User: How can a nanobody grip a mostly helical surface where greasy side chains lie among charged and polar ones? My target is a CoA-binding protein from Bacteroidota, possibly a single domain of it.

Target sequence: MSLNTLVIGASPKPERYSFKAINMLKEYGHTVKAIGLKEMMLGDTKINKGLPDFNNIDTVTLYLGPKNQKEYYNYIMEMNPRRIIFNPGSYNPDLIGMAEEKGIEVIEACTLVMLSTGQFEEY

Starting nanobody: EVQLQASGGGFVQPGGSLRLSCAASGAIDNVLIMGWFRQAPGKEREFVSAILVMENDIHYYADSVKGRFTISRDNSKNTVYLQMNSLRAEDTATYYCAWLVEGPSGGTYKYWGQGTQVTVSS

In silico complex, binder last:
């Protein structure tokens, strides 16, 4: 099953977990959109700058700290994904509260572990 | 070729403890996840526990084993451990270790152990 996934906090650096997540999402057959600090290509995946208008995003996975999440609050709420994954270091009770009020599922987990264990598709 | 060897299984009464080991026969570069899986006869393989290899490792557990099992590793020996406490009959299975390494397009569980049998019975 392919789940359209938006990675916020994408990086072109191979040692970063957002980089690993993009590659692993694609390997597991998911469509990936990415937002990061600089516009560039990562293989055949575009890292976008700013707040691009993406359609049909099922899952938002966050790879940035709570300070840097503030500019995405309204963007994510308007996008209204089925769920948001808060990877290690991204915990944010403000955004979690907003998501829960809107009925968006909140998952505090590592996207890489969810993918490799089959849990990404089970939730 | 590098092989994983899982060991430490055996027979134990309910409430007992066992410690599984998973040792690599040589060095493996770019390991991202070190995992334990189990399979009971007639059932599908299921996730048990994993280490996400980071500067400070992050440990994950299936709900069915949380609070009873502890995963750890000794990087100097290329060895991963699973301490299993408060064992139940439902924990009876063949336990497999598997290591996921980084690859050009993503990561896969490239290395699998042969398995070690754990039997919990009165």
């Amino acid at each position: 099953m392919s789940l359209n996934t938006l990675v916020i906090g994408a990086s072109p650096k191979p040692e970063r977990y957002s980089f690993k997540a993009i590659n692993m999402l694609k390997e597991y057959g998911h469509t990936v959109k990415a937002i990061g600090l600089k516009e560039m290509m990562l293989g055949d995946t575009k890292i976008n700058k700013g707040l691009p208008d993406f359609n049909n995003i099922d899952t938002v996975t966050l790879y940035l700290g709570p300070k840097n999440q503030k500019e995405y609050y309204n963007y994510i709420m308007e996008m209204n994904p089925r769920r948001i994954i808060f990877n290690p270091g991204s915990y944010n009770p403000d955004l979690i509260g907003m998501a829960e009020e809107k009925g968006i599922e909140v998952i505090e987990a590592c996207t890489l572990v969810m993918l490799s264990t089959g849990q990404f598709e089970e939730y | 070729e590098v092989q994983l060897q899982a060991s430490g299984g055996g027979f134990v009464q309910p409430g007992g403890s066992l410690r599984l080991s998973c040792a690599a026969s040589g060095a493996i570069d770019n390991v991202l996840i070190m995992g334990w899986f189990r399979q009971a006869p007639g059932k599908e393989r299921e996730f048990v526990s994993a280490i996400l290899v980071m500067e400070n490792d992050i440990h994950y557990y299936a709900d069915s084993v949380k609070g009873r099992f502890t995963i750890s590793r000794d990087n100097s020996k290329n060895t991963v451990y699973l301490q299993m406490n408060s064992l139940r009959a439902e924990d009876t299975a063949t336990y497999y270790c598997a290591w996921l390494v980084e690859g050009p397009s993503g990561g896969t569980y490239k290395y699998w152990g042969q398995g070690t049998q754990v039997t919990v019975s009165s």

Model: It has to cover nonpolar surface without burying polar groups that lack partners. All structures and binding effects here are predictions, and none of these binders has been made or assayed. Numbering runs sequentially along each chain, without an antibody scheme. Each candidate is compared with the parent, the best design so far.

User: Take p.Leu52Ile in CDR2, where the leucine rests against the target's Tyr17 and Cys110.

Model: The calculation is indifferent, so the parent stays. Isoleucine keeps both partners, and the binder's Tyr60 picks up target Ala109. Either isomer seems to fit.

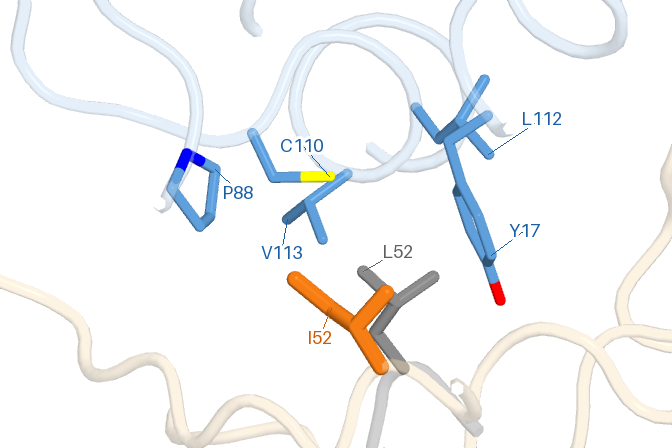
The p.Leu52Ile site near target Tyr17 and Cys110, with the old side chain gray, the new one orange and target residues blue. The close-ups each come from a single predicted structure, whose polar contacts are dashed; the text goes by what most predictions agree on, which may be fewer bonds.

User: What about p.Leu32Met? This CDR1 leucine touches target Tyr17, Lys20 and Leu112.

Model: Predicted binding is about the same, and leucine remains. Methionine holds only Lys20, which suggests that the other contacts add little here.

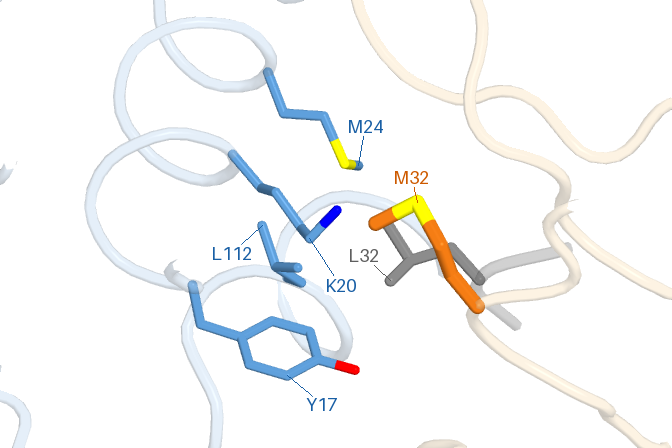
The p.Leu32Met replacement with target Tyr17, Lys20 and Leu112.

User: In CDR2, Ile58 lies against Pro88 in a target loop. How does p.Ile58Pro fare?

Model: It is a better predicted binder and becomes the parent. Proline still meets Pro88, and the binder's Tyr60 gains target Ala109. That gain also accompanies p.Leu52Ile without benefit, so a stiffer backbone may be the better explanation.

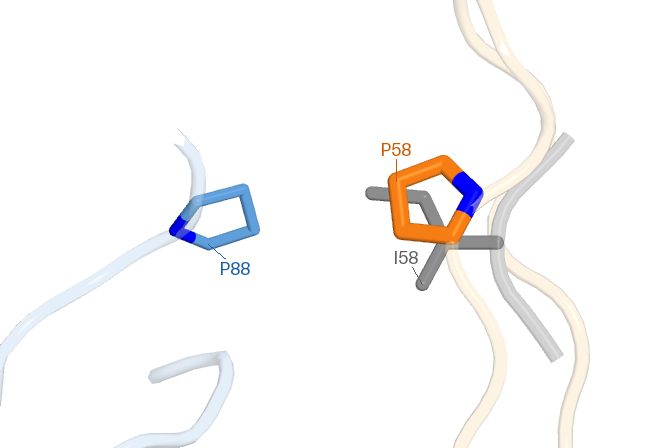
The p.Ile58Pro replacement beside target Pro88.

User: Consider p.Leu52Phe with p.Leu100Gln. In this parent Leu52 contacts target Cys110, while Leu100 in CDR3 grazes target Met24 and Ser116.

Model: The pair is strongly disfavored by the calculation and is dropped. No reliable binding arrangement emerges. The ring may crowd position 52, or the amide may suit its surroundings poorly, but the effects cannot be separated.

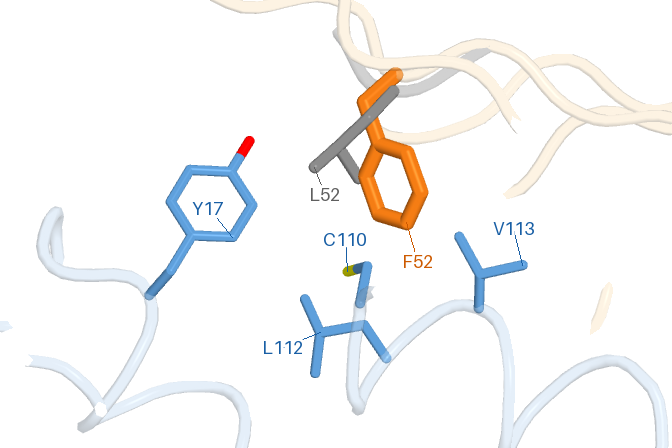
The p.Leu52Phe variant laid onto the parent's pose, near target Tyr17, Cys110, Leu112 and Val113.

User: What of p.Gly106Tyr and p.Tyr109Arg in CDR3? The glycine skims target Met24 and Glu27, and the tyrosine packs against and hydrogen-bonds to target Ser116.

Model: This candidate is far more likely to bind, by the model, and takes over as parent. Tyr106 lies on target Pro14 and Phe19, while Arg109 has no lasting partner. The binder's Leu100 settles onto target Met24 and Ser116, and its Thr108 onto Met24. An aromatic ring covering a nonpolar patch is a plausible cause, though this pair alone cannot assign credit.

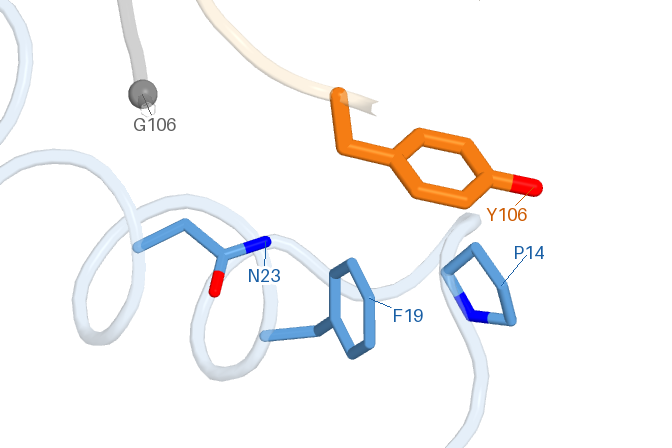
The p.Gly106Tyr site with target Pro14, Phe19 and Asn23, the old binder laid onto the new pose.

User: Suppose we combine p.Asn56Gly and p.Lys110Arg. Asn56 in CDR2 has no regular partner, and Lys110 in CDR3 leans on target Ser116 and hydrogen-bonds to its backbone.

Model: They are expected to reduce affinity and are not kept. Arginine retains the bond but loses the packing, and Gly56 makes no steady contact. The binder's Leu52 gains target Val113, while its Thr108 leaves Met24. Poorer packing or a looser CDR2 could be responsible.

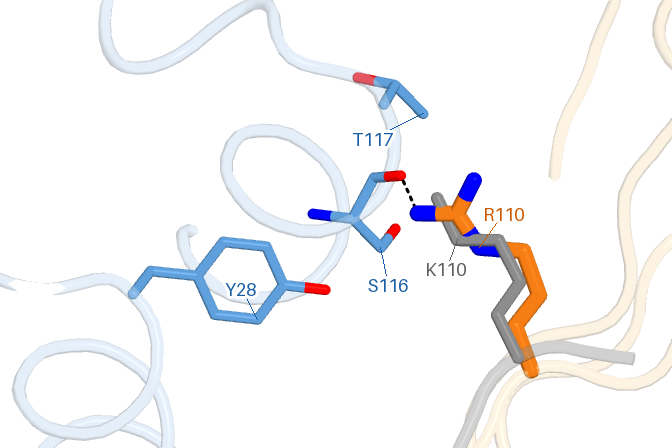
The p.Lys110Arg replacement near target Tyr28, Ser116 and Thr117.

User: How about p.Ile33Leu, p.Glu102Phe and p.Gly107Gln? Ile33 in CDR1 sits on target Leu112 and Val113. In CDR3, Glu102 forms a salt bridge with target Lys20, and Gly107 brushes Glu27.

Model: The result is a much poorer predicted binder, so the parent stands. Leu33 keeps only Val113, Phe102 meets Phe19, Lys20 and Asn23, and Gln107 still brushes Glu27. The binder's Tyr106 and Thr108 gain target Asn23 and Glu27 respectively, but its Leu100 loses Ser116. The added packing apparently cannot offset losses that include the charge pair.

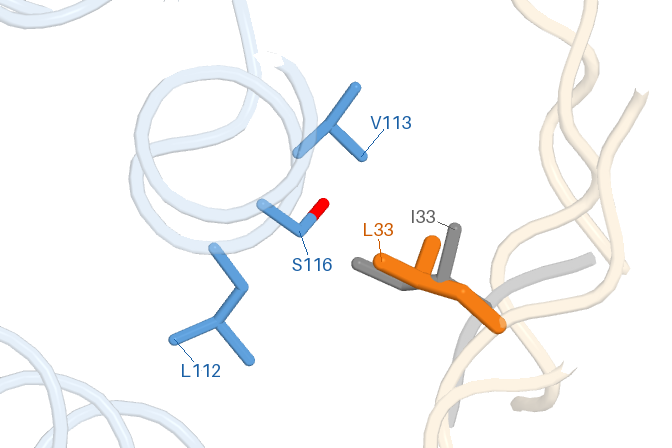
The p.Ile33Leu replacement with target Leu112, Val113 and Ser116.

User: And p.Glu102Gln with p.Tyr106Met, at the residues that pair with target Lys20 and cover Pro14 and Phe19?

Model: The model finds binding much less likely, and neither is retained. Glutamine hardly reaches Lys20, and methionine holds Phe19 without Pro14. Glutamine has glutamate's shape without its charge, so electrostatics may matter, but the ring is lost too.

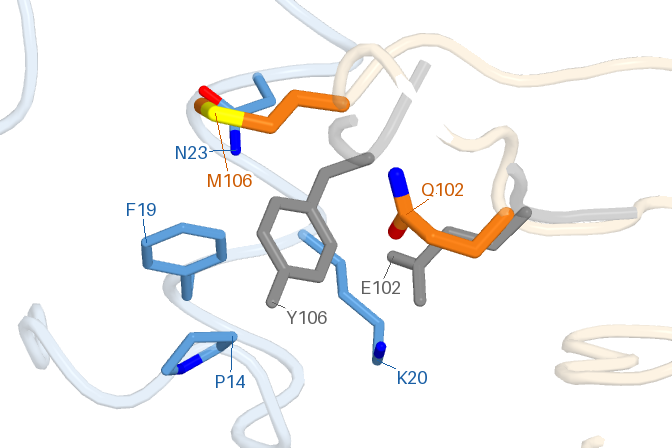
The p.Tyr106Met and p.Glu102Gln replacements with target Pro14, Phe19 and Lys20.

User: What happens with p.Pro58Phe and p.Glu102Ala? The proline touches target Pro88, and the glutamate bridges to Lys20.

Model: A large drop in affinity is predicted, leaving the parent in place. Phenylalanine still meets Pro88, while alanine has no stable contact. The missing salt bridge is again a suspect, as is the loss of proline's rigidity.

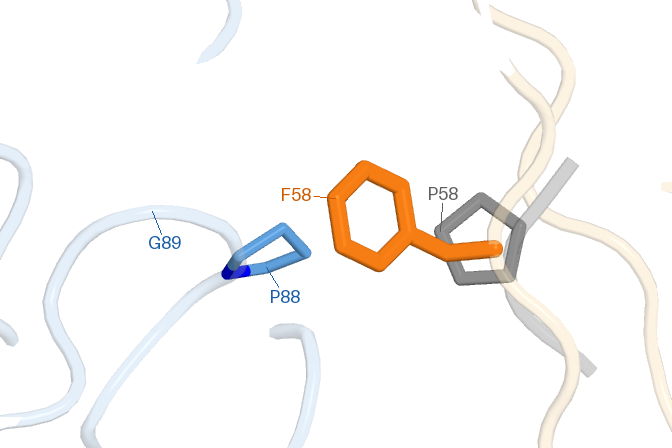
The p.Pro58Phe replacement beside target Pro88 and Gly89.

User: Take p.Leu100Ile, p.Gly103Leu and p.Gly107Ser, all in CDR3. Leu100 contacts target Met24 and Ser116, Gly103 has no steady partner, and Gly107 grazes Glu27.

Model: The calculation favors this set, and it becomes the parent. Ile100 keeps only Ser116, Leu103 finds no consistent partner, and Ser107 still grazes Glu27. These contacts do not explain the gain, though replacing glycines might steady the loop.

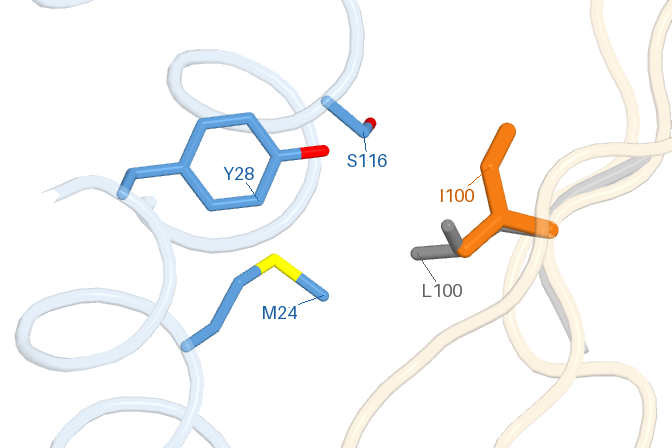
The p.Leu100Ile replacement near target Met24, Tyr28 and Ser116.

User: Now consider p.Pro58Ile, p.Ile100Leu and p.Lys110Gln. The old residues respectively touch target Pro88, touch Ser116 and bond to Ser116's backbone.

Model: Expected affinity is essentially unchanged, so the parent is kept. Ile58 meets Pro88, Leu100 reaches Met24 as well as Ser116, and Gln110 only skims Tyr28 and Ser116. None of the old residues looks indispensable, although gains and losses could cancel.

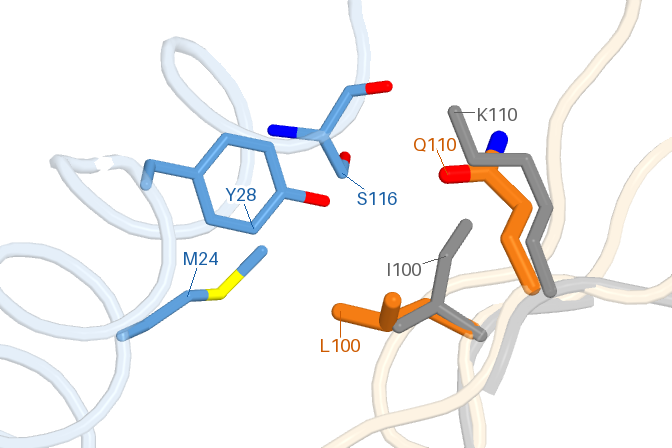
The p.Ile100Leu and p.Lys110Gln replacements with target Met24, Tyr28 and Ser116.

User: What about p.Leu32Phe with p.Leu52Glu? Leu32 now rests on target Lys20, and Leu52 on Tyr17 and Cys110.

Model: Binding is far less likely, by the model, and both are discarded. The complex has no dependable predicted geometry. Burying a carboxylate in a nonpolar spot is probably costly, though the bulkier residue at 32 may contribute.

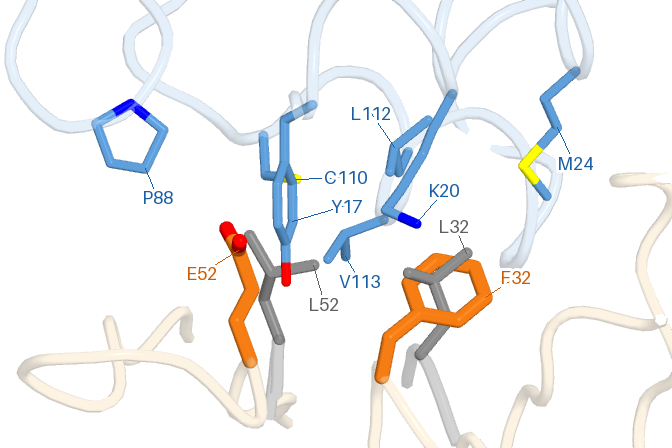
The p.Leu52Glu and p.Leu32Phe sites with target Tyr17, Lys20, Cys110 and Leu112.

User: And p.Leu32Val with p.Tyr106Asn, where the leucine touches target Lys20 and the tyrosine covers Pro14 and Phe19?

Model: This is a far poorer predicted binder and is set aside. Valine leaves Lys20 and only glances off Tyr17 and Leu112, while asparagine keeps just Phe19. Both smaller side chains probably cover too little surface.

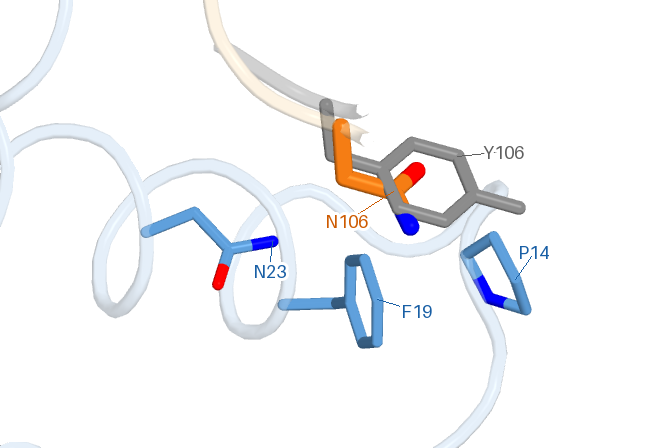
The p.Tyr106Asn replacement with target Pro14, Phe19 and Asn23.

User: How do p.Tyr106Gly and p.Ser107Gly fare? The tyrosine sits on target Pro14 and Phe19, and the serine brushes Glu27.

Model: They are disfavored by the calculation, and the parent holds. Gly106 only grazes target Asn23, and Gly107 still brushes Glu27. The uncovered nonpolar patch seems the likelier cost.

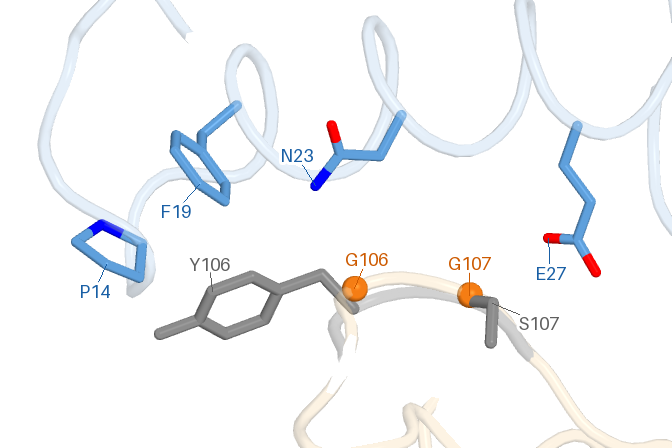
The p.Tyr106Gly and p.Ser107Gly replacements with target Pro14, Phe19, Asn23 and Glu27.

User: Consider p.Ile100Tyr, p.Tyr106His and p.Ser107Asn. The old residues respectively meet target Ser116, cover Pro14 and Phe19, and skim Glu27.

Model: Predicted affinity falls, so none carries forward. Tyr100 packs against Ser116 and bonds to its backbone, while the binder's Lys110 loses its own bond there. His106 meets Phe19 and Asn23 but misses Pro14, and Asn107 rests on Glu27. Trading one hydrogen bond for another may gain little while Pro14 goes uncovered.

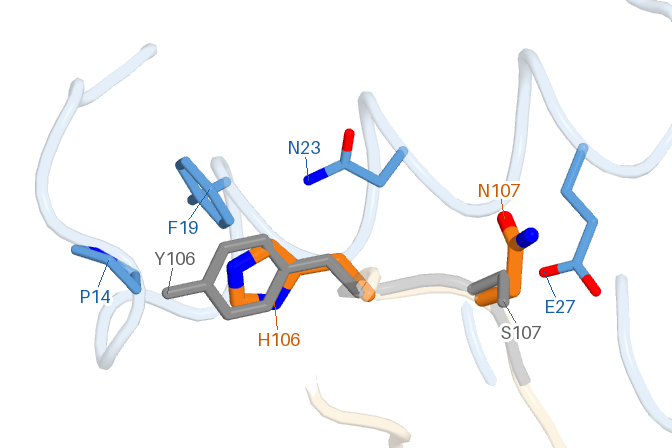
The p.Tyr106His and p.Ser107Asn replacements with target Pro14, Phe19, Asn23 and Glu27.

User: What does p.Tyr106Gly do alone, at the residue lying on target Pro14 and Phe19?

Model: It is expected to reduce affinity, and tyrosine stays. Glycine loses both partners and scarcely touches Asn23. This isolates a contribution from Tyr106, most likely its packing on that patch.

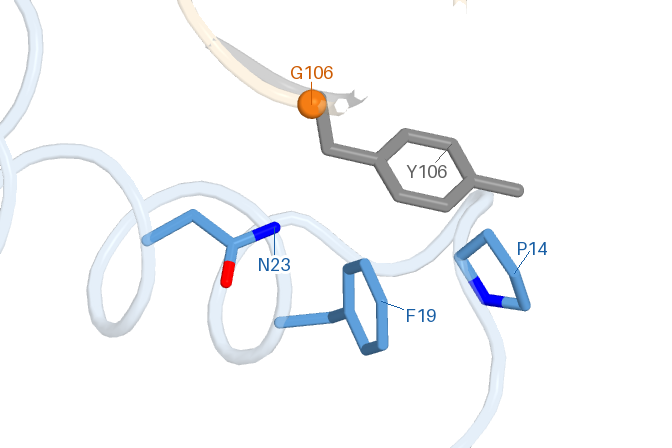
The p.Tyr106Gly replacement with target Pro14, Phe19 and Asn23.

User: What about p.Glu102Tyr with p.Tyr106Glu? Glu102 packs and forms a salt bridge with target Lys20, and Tyr106 covers Pro14 and Phe19.

Model: This candidate is less likely to bind, by the model, and is not adopted. Tyr102 contacts Lys20 and Met24 and hydrogen-bonds to Asn23, while Glu106 keeps only Phe19. The binder's Leu32 shifts from target Lys20 to Met24, and its Thr108 packs on Glu27 and bonds to Tyr28. The new contacts seem not to repay moving the charge and ring away from their partners.

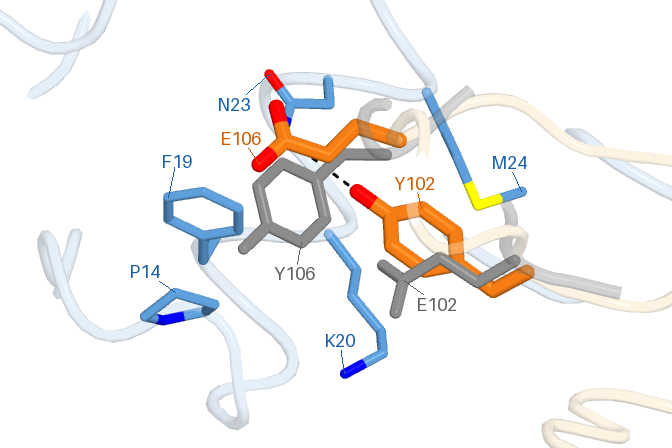
The p.Glu102Tyr and p.Tyr106Glu replacements with target Pro14, Phe19, Lys20, Asn23 and Met24.

User: Which design comes out best overall?

Model: The current parent, carrying p.Ile58Pro, p.Leu100Ile, p.Gly103Leu, p.Gly106Tyr, p.Gly107Ser and p.Tyr109Arg. It is a far better predicted binder than the start, with a confidently modelled interface.

Final sequence: EVQLQASGGGFVQPGGSLRLSCAASGAIDNVLIMGWFRQAPGKEREFVSAILVMENDPHYYADSVKGRFTISRDNSKNTVYLQMNSLRAEDTATYYCAWIVELPSYSTRKYWGQGTQVTVSS

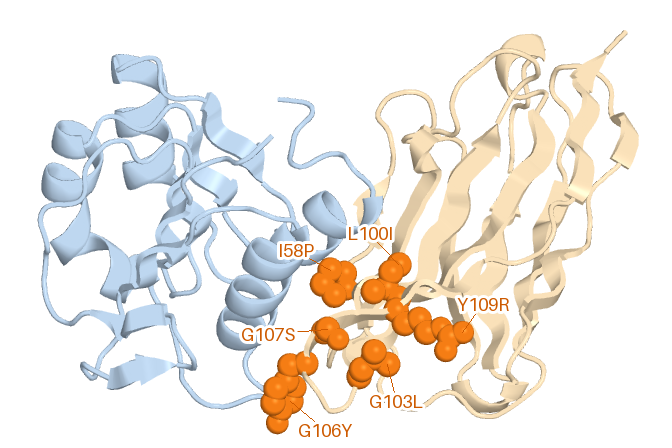
The whole final complex, with the target pale blue, the binder pale orange and side chains that differ from the start as orange spheres.

User: So what does this target want from a binder?

Model: The predictions favor a nonpolar core with polar partners alongside. The binder's Ile33 covers target Leu112 and Val113, and leucine or isoleucine at 52 fits against Tyr17 and Cys110, next to a backbone hydrogen bond from Val53 to Tyr17. Framework Tyr60 covers target Ala109, Cys110 and Val113, while framework Phe37 and Phe47 meet Thr117. Leucine or methionine suits position 32 beside target Lys20, and proline is favored at 58 against Pro88, though it may not be essential.

In CDR3, the predictions favor tyrosine at 106, spanning target Pro14 and Phe19, and glutamate at 102, paired with Lys20. Every candidate lacking that glutamate is disfavored, although it is never replaced alone. An aliphatic residue at 100 and lysine at 110 meet target Ser116, with some apparent latitude, and Thr108 packs on Met24 and hydrogen-bonds to Glu27.

The calculations argue against shrinking Tyr106 or removing the charge at 102 and, less certainly because those replacements come paired, against a ring or an acid at 52.